Fitting a Minibinder to a Streptomyces CBM6 Domain-Containing Protein

A protein surface that mixes greasy and charged side chains poses a double problem: a binder must cover the nonpolar patches without stranding polar groups away from water. The site on this Streptomyces CBM6 domain-containing protein was such a surface, formed by β-strands and their flanking loops. All structures and binding effects described here were predicted by computation, and none was measured.

Target sequence: MNTRADFRMIRFNQRIGARTPPSGFVAGSSRYVGTETTAEEFEIDTAPVGDGYLVMQVYGVNFTGHRVLINGRDLPDFDIAAGPQGQVLWQTWMDPIEEGILKQGSNTIQIQHGTTSSRRVDNFIVRDVVVHWREAADGGTQDGGDAQNQW

Starting binder, 94 residues: MRFTLRISPDGDVTIIESDDDFVIVLDDGDVLIDMTKFYDEEDNVLSIAVFFVNADGNDFFVTIDYDENTGILIIEVKIRTDDGKKIKRIIIRR

This is the structural model for those sequences.
Amino acid sequence: MNTRADFRMIRFNQRIGARTPPSGFVAGSSRYVGTETTAEEFEIDTAPVGDGYLVMQVYGVNFTGHRVLINGRDLPDFDIAAGPQGQVLWQTWMDPIEEGILKQGSNTIQIQHGTTSSRRVDNFIVRDVVVHWREAADGGTQDGGDAQNQW
Amino acid sequence: MRFTLRISPDGDVTIIESDDDFVIVLDDGDVLIDMTKFYDEEDNVLSIAVFFVNADGNDFFVTIDYDENTGILIIEVKIRTDDGKKIKRIIIRR
Repeated sequence: MNTRADFRMIRFNQRIGARTPPSGFVAGSSRYVGTETTAEEFEIDTAPVGDGYLVMQVYGVNFTGHRVLINGRDLPDFDIAAGPQGQVLWQTWMDPIEEGILKQGSNTIQIQHGTTSSRRVDNFIVRDVVVHWREAADGGTQDGGDAQNQW
Repeated sequence: MRFTLRISPDGDVTIIESDDDFVIVLDDGDVLIDMTKFYDEEDNVLSIAVFFVNADGNDFFVTIDYDENTGILIIEVKIRTDDGKKIKRIIIRR
């Protein structure tokens, strides 16, 4: 079966964590949202085939265990790791989205602060998220989409 | 700062400094599937996410992040095989 790539960019620019960010944290223009982003909707016109994958820009993550939800379902293998010790940096994370999670029609994506026993509040920003998938094509194989964002 | 990267089938990264933009050199038989680039306000590439399949059929997910203020470069290679996932991460400070 011939497939083509498609994608959607979701521009969160939302800050999770304490209302007042810690010293050294550059909040910029991000909007404070508490413990979870808004659940953003996106459309998939043609049924996805196979795995998709997620690309996500985050800033200032210190703890693992934060959740990425697609259609209300936690992505079990998504691992947002802390940046280099002593640094508060932007990092890009990329992981597959298992087949069957994305669906034709309306989908949602949301990021939530993780919960673990006795963990302190983590402060981080989610800026841009790109959801990539493949779908059946009526001819010829096409290269995947090229998603770009400027500051 | 610009880099040319070569990534072995085991996920080892060889870095060659370059005047060009960030470049990943694929081996024969590797197939690029997709790429996502993020730019700053001056159209310089700040980060790249690349998905390719190598000659052995393993999925490679590669991210490259450069922080202009600290000079820290982070390269992460995730390899998905039949046996599971392998992660290699390289942090460089200039």

Each mutant was built on the baseline, the best design up to that point, and compared with it.

Mutant 1 carried L32→G/I33→V/T36→F. Binder loop residue L32 had no lasting contact and I33 grazed target R134, while T36, on strand 3, rested on target V55 and hydrogen-bonded to H132. The mutant ranked better and became the baseline. Neither new loop residue engaged the target, but F36 packed against target F7, Y53, V130, H132 and W151. A ring probably suited this aromatic patch better than a small hydroxyl side chain, although the swaps were not tested separately.

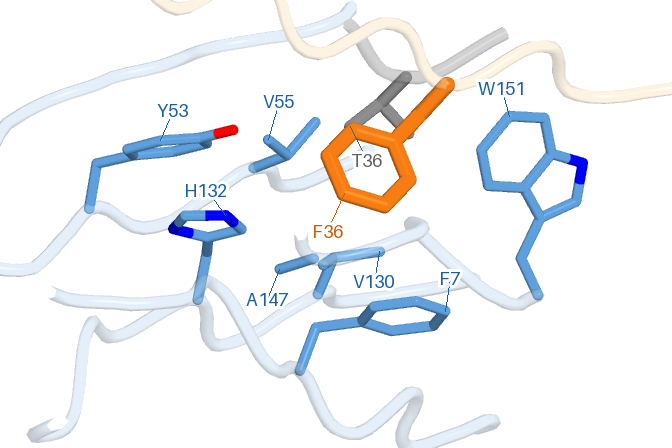
T36→F near target F7, Y53, V130 and H132, with the old side chain gray, the new one orange and target residues blue. The close-ups each come from a single predicted structure, whose polar contacts are dashed; the text counts only contacts that most of the models share.

Mutant 2 combined F38→R/K78→Q/K85→R. On strand 3, F38 lay against target V55, Q57, D128 and V130. Both lysines formed salt bridges with target D95, and K78 also bonded to the M94 backbone. Predicted binding was greatly reduced, and no reliable complex emerged. Putting a charge against two valines was a plausible cause.

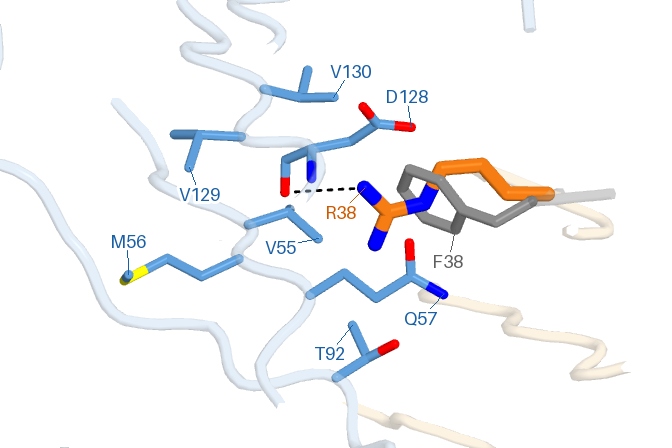
F38→R beside target V55, Q57, D128 and V130.

In mutant 3, D83→K/K85→R changed a loop residue with no regular partner and the strand 7 lysine paired with target D95. The swaps were predicted to be tolerated, with no real gain, so the baseline stayed. K83 found no partner and R85 kept the salt bridge, suggesting that either cation could serve at 85.

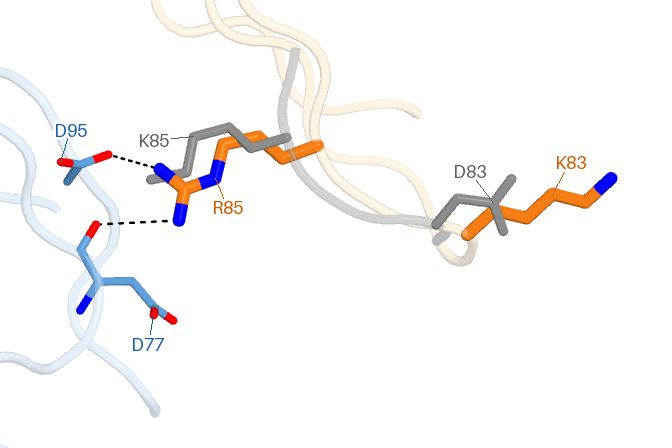
D83→K/K85→R with target D77 and D95.

Mutant 4, M35→E/F38→R, replaced a methionine that brushed target N149 and W151, along with the ring covering target V55 and V130. It was inferior by the score. E35 made no lasting contact. R38 hydrogen-bonded to target Q57 but gave up the valines and sat near the like charge of R127. Lost packing and repulsion probably outweighed the new bond.

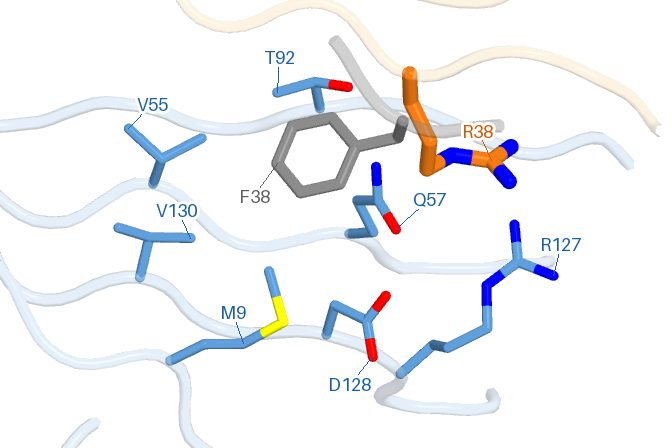
F38→R among target V55, Q57, R127 and V130.

Mutant 5 paired F38→R/K85→R, again changing the ring over the target valines and the lysine beside target D95. It ranked far worse, with no trustworthy binding geometry. Since R85 had been tolerated in mutant 3, suspicion fell mainly on R38.

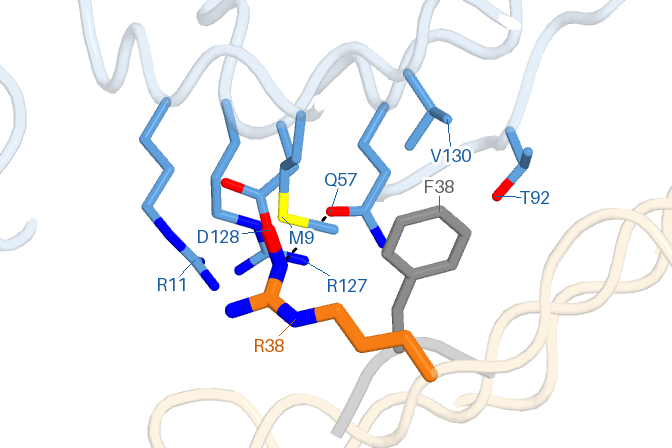
F38→R near target M9, Q57, R127 and V130.

Mutant 6 made two swaps on strand 6, E76→I/K78→Q. E76 had only skimmed target W93, while K78 held target D95 and the M94 backbone. The pair was expected to hurt. I76 packed on target Q91 and W93, and Q78 hydrogen-bonded to both of the lysine's partners. Binder D40 and D43 gained salt bridges to target R127, while binder D67 and I72 lost packing on target L89 and Q87. These mixed changes did not clearly explain the decline.

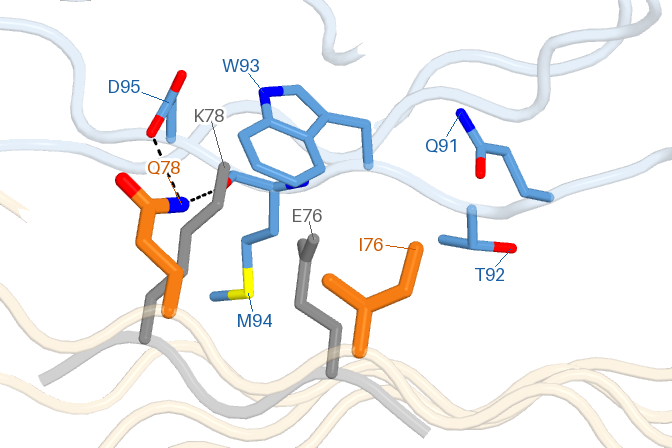
E76→I/K78→Q along target Q91, W93, M94 and D95.

Mutant 7 introduced D43→S/K78→Q, altering a loop aspartate with no steady contact and the same lysine at target M94 and D95. It was superior by the score and became the baseline. S43 packed on target W90 and hydrogen-bonded to R127, while Q78 bonded to M94 and D95. Binder D40 paired with target R127, and binder E42 reached target G28. Because Q78 and the D40 bridge had also appeared in mutant 6, the likelier source of the gain was serine, small and neutral enough to settle beside a tryptophan.

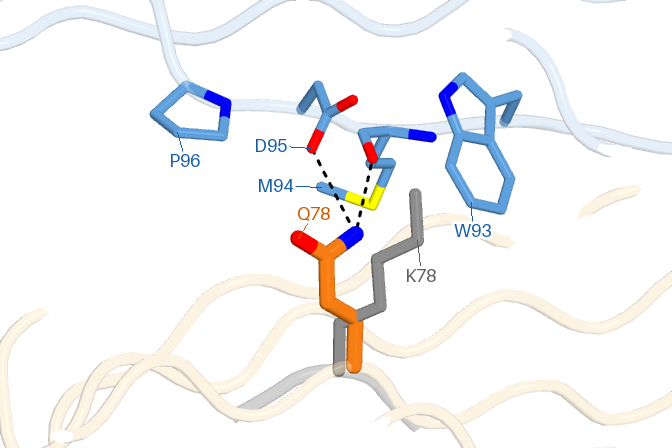
K78→Q beside target M94 and D95.

Mutant 8 was E76→Q/R80→A. In the new baseline, E76 bonded to target Q91 and lay on W93, while R80, also on strand 6, bridged to target D95 and packed on P96. Predicted binding was reduced. Q76 kept only the W93 contact, and A80 reached nothing. Losing the arginine's charge and length offered one explanation, and the missing Q91 bond another.

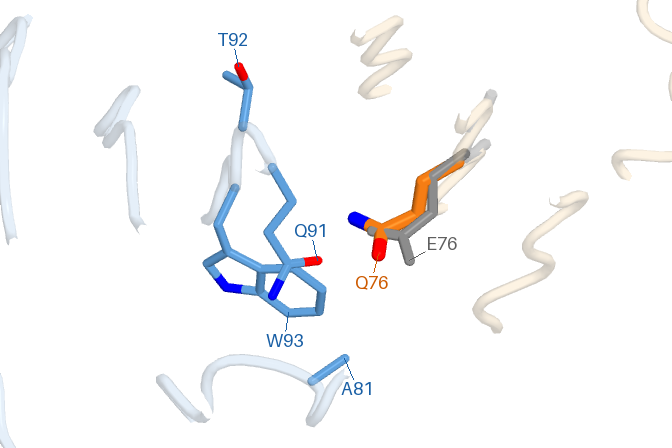
E76→Q near target Q91 and W93.

Mutant 9 brought together F36→Y/F61→L/Q78→Y. F36 occupied the target patch around F7 and H132; F61, on strand 5, covered target Y53, M94 and P96; and Q78 bonded to target M94 and D95. The set was predicted to be severely damaging, and the binder could not be placed with confidence. A buried hydroxyl, a smaller hydrophobe or a bulky ring in a polar spot could each have contributed.

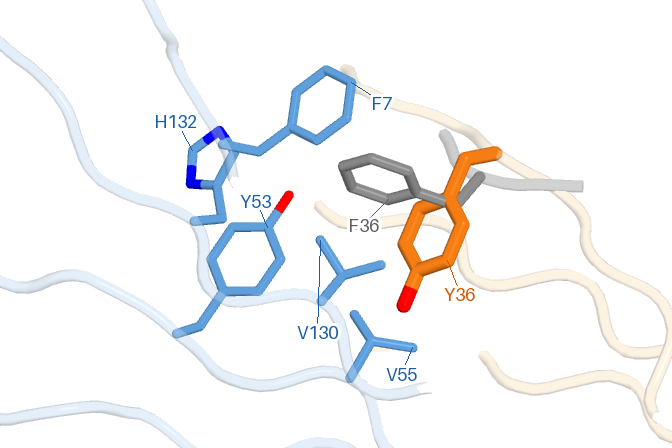
F36→Y, with the mutant laid onto the earlier design's pose, near target F7, Y53, V130 and H132.

In mutant 10, A49→G/R80→H removed a strand 4 methyl group resting on target V55 and M94, and the arginine at target D95 and P96. It ranked worse. G49 hardly reached M94, and H80 kept P96 but lost the salt bridge. Glycine may have left a gap and loosened the strand, while histidine, shorter and mostly neutral, was probably a poor substitute for arginine.

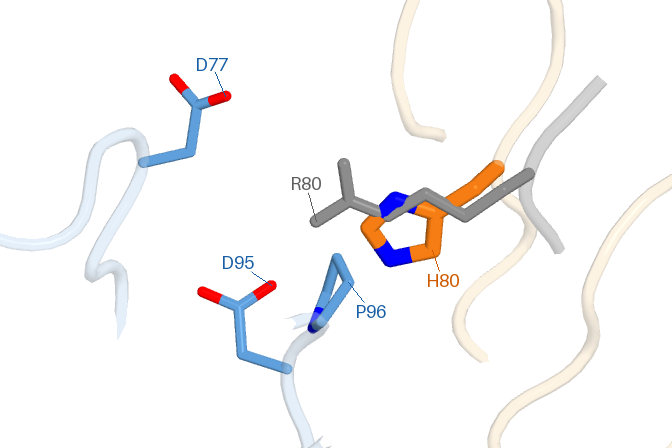
R80→H near target D77, D95 and P96.

Mutant 11 contained F38→S/F61→V/D65→H. F38 covered target M9, V55, Q57, D128 and V130, and F61 covered target Y53, M94 and P96. On strand 5, D65 bonded to both the backbone and side chain of target T92. Predicted binding fell sharply, leaving no dependable complex. Removing both rings and a polar anchor at once probably cost too much, but the blame could not be divided.

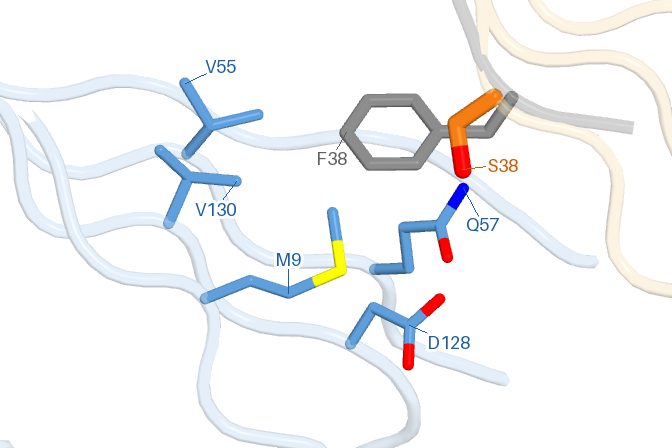
F38→S, with the mutant laid onto the earlier design's pose, near target M9, V55, Q57 and V130.

Mutant 12, I74→T/K85→E, changed a strand 6 isoleucine packed on target L89 and a lysine now only loosely touching target D77 and D95. It was far inferior by the score. T74 scarcely met L89, and E85 brought negative charge close to D95. Weaker packing and repulsion were both plausible causes.

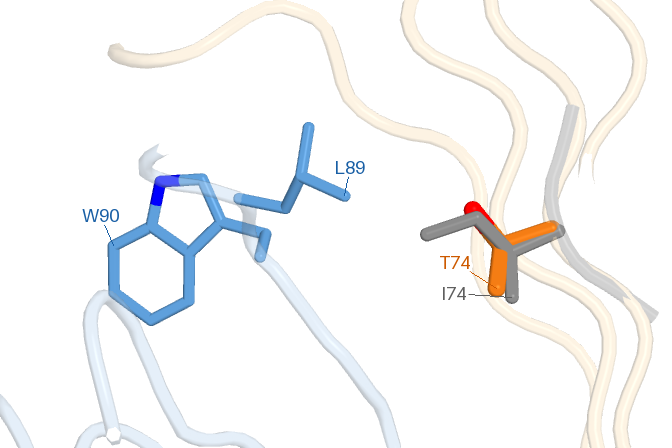
I74→T beside target L89 and W90.

Mutant 13 carried D40→M/I74→N/I91→V. The old residues had, respectively, paired with target R127, packed on L89 and packed on P84. The combination was expected to hurt badly. M40 merely grazed target Q57 and D128, N74 bonded to the W90 backbone, and V91 moved onto L89. Binder D34 also lost its bonds to target Y53 and H132. The new contacts apparently could not repay the lost salt bridge and rearranged packing.

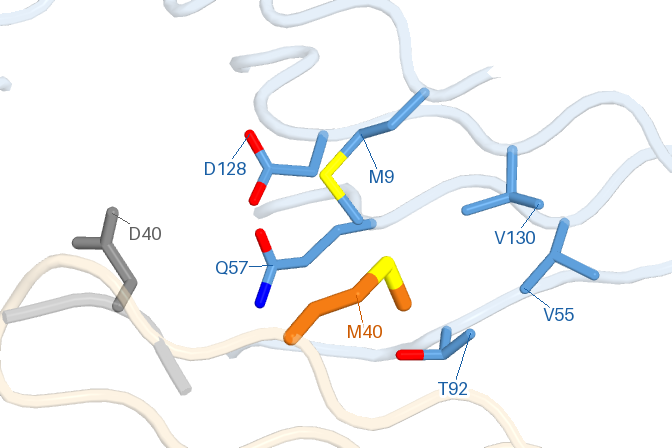
D40→M, with the old binder laid onto the new pose, near target Q57 and D128.

Mutant 14 made the swaps D34→E/E76→L. On strand 3, D34 had hydrogen-bonded to target Y53 and H132, while E76 met target Q91 and W93. Predicted binding was essentially unchanged, and the baseline was kept. E34 lost its partners, L76 packed on W93, and binder M35 picked up target Y53, M94 and H132. Gains may have offset losses.

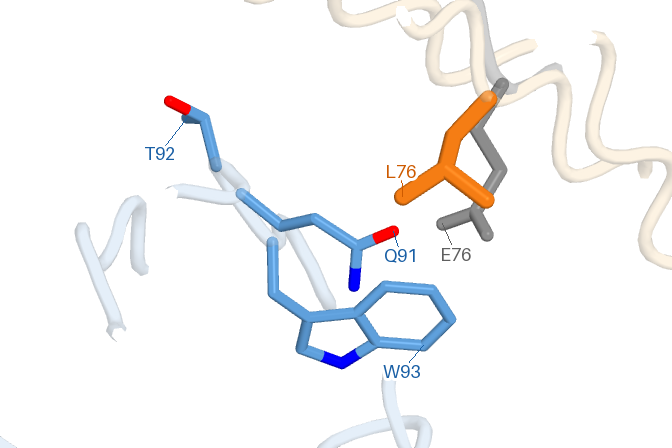
E76→L near target Q91 and W93.

Mutant 15 was E42→G/I87→K. Loop residue E42 had packed on target G28 and S29 and hydrogen-bonded to the latter, while I87, on strand 7, lay on target W93. It ranked worse. G42 lost those contacts, K87 only brushed W93, and binder S43 left target W90. Both swaps probably loosened the edges of the interface.

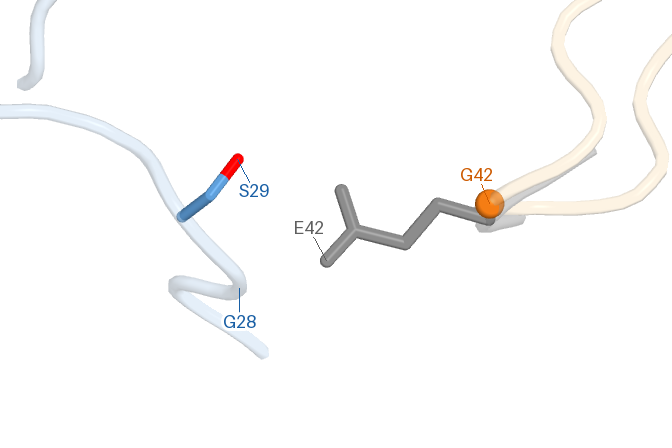
E42→G beside target G28 and S29.

Mutant 16 combined M35→E/E76→I. M35 had no lasting contact in the baseline, and E76 bonded to target Q91 and lay on W93. The pair was predicted to be advantageous and became the baseline. E35 stayed clear of the target, I76 packed on Q91 and W93, and binder R80 gained a bond to the target D77 backbone. A branched hydrophobe plausibly suited the tryptophan, yet both swaps had appeared in poorer mutants, so any benefit seemed to depend on the accompanying residues.

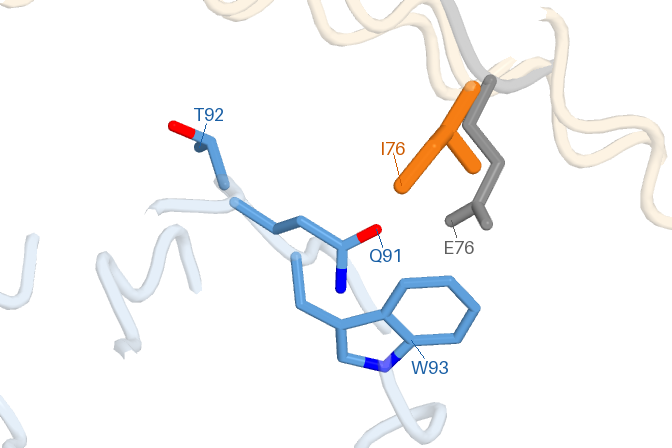
E76→I against target Q91 and W93.

Mutant 16 was the best design overall. Carrying L32→G/I33→V/M35→E/T36→F/D43→S/E76→I/K78→Q, it ranked far better than the start and had a confidently predicted interface.

Final binder: MRFTLRISPDGDVTIIESDDDFVIVLDDGDVGVDEFKFYDEESNVLSIAVFFVNADGNDFFVTIDYDENTGILIIIVQIRTDDGKKIKRIIIRR

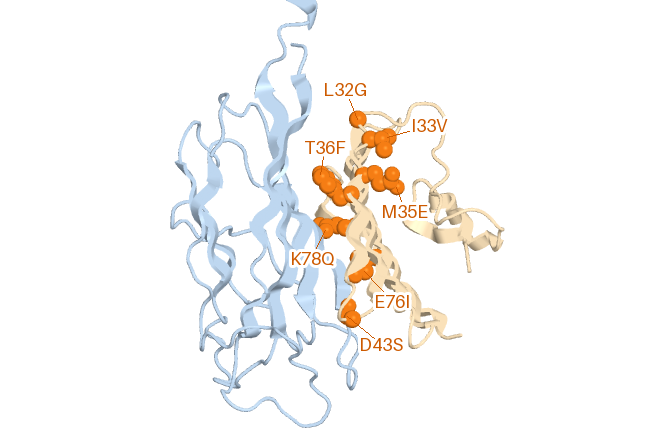
The final complex, with the target pale blue, the binder pale orange and side chains differing from the start as orange spheres.

For this target, the predictions favored a nonpolar center: phenylalanines at binder positions 36, 38 and 61, with alanine at 49, covering target F7, M9, Y53, V55, M94, P96 and V130. Isoleucines at binder 74, 76 and 87 extended the cover to target L89, Q91 and W93. Around this center, they favored matched polar groups: binder D40 and S43 at target R127, E42 at target S29, D65 at target T92, and Q78 and R80 at target D95. They disfavored arginine at binder 38, an acid at 85, polar residues at 74, and combinations that shrank the central side chains or removed the charge at 40, 42 or 80. Because every swap came with others, these preferences were best supported as a set.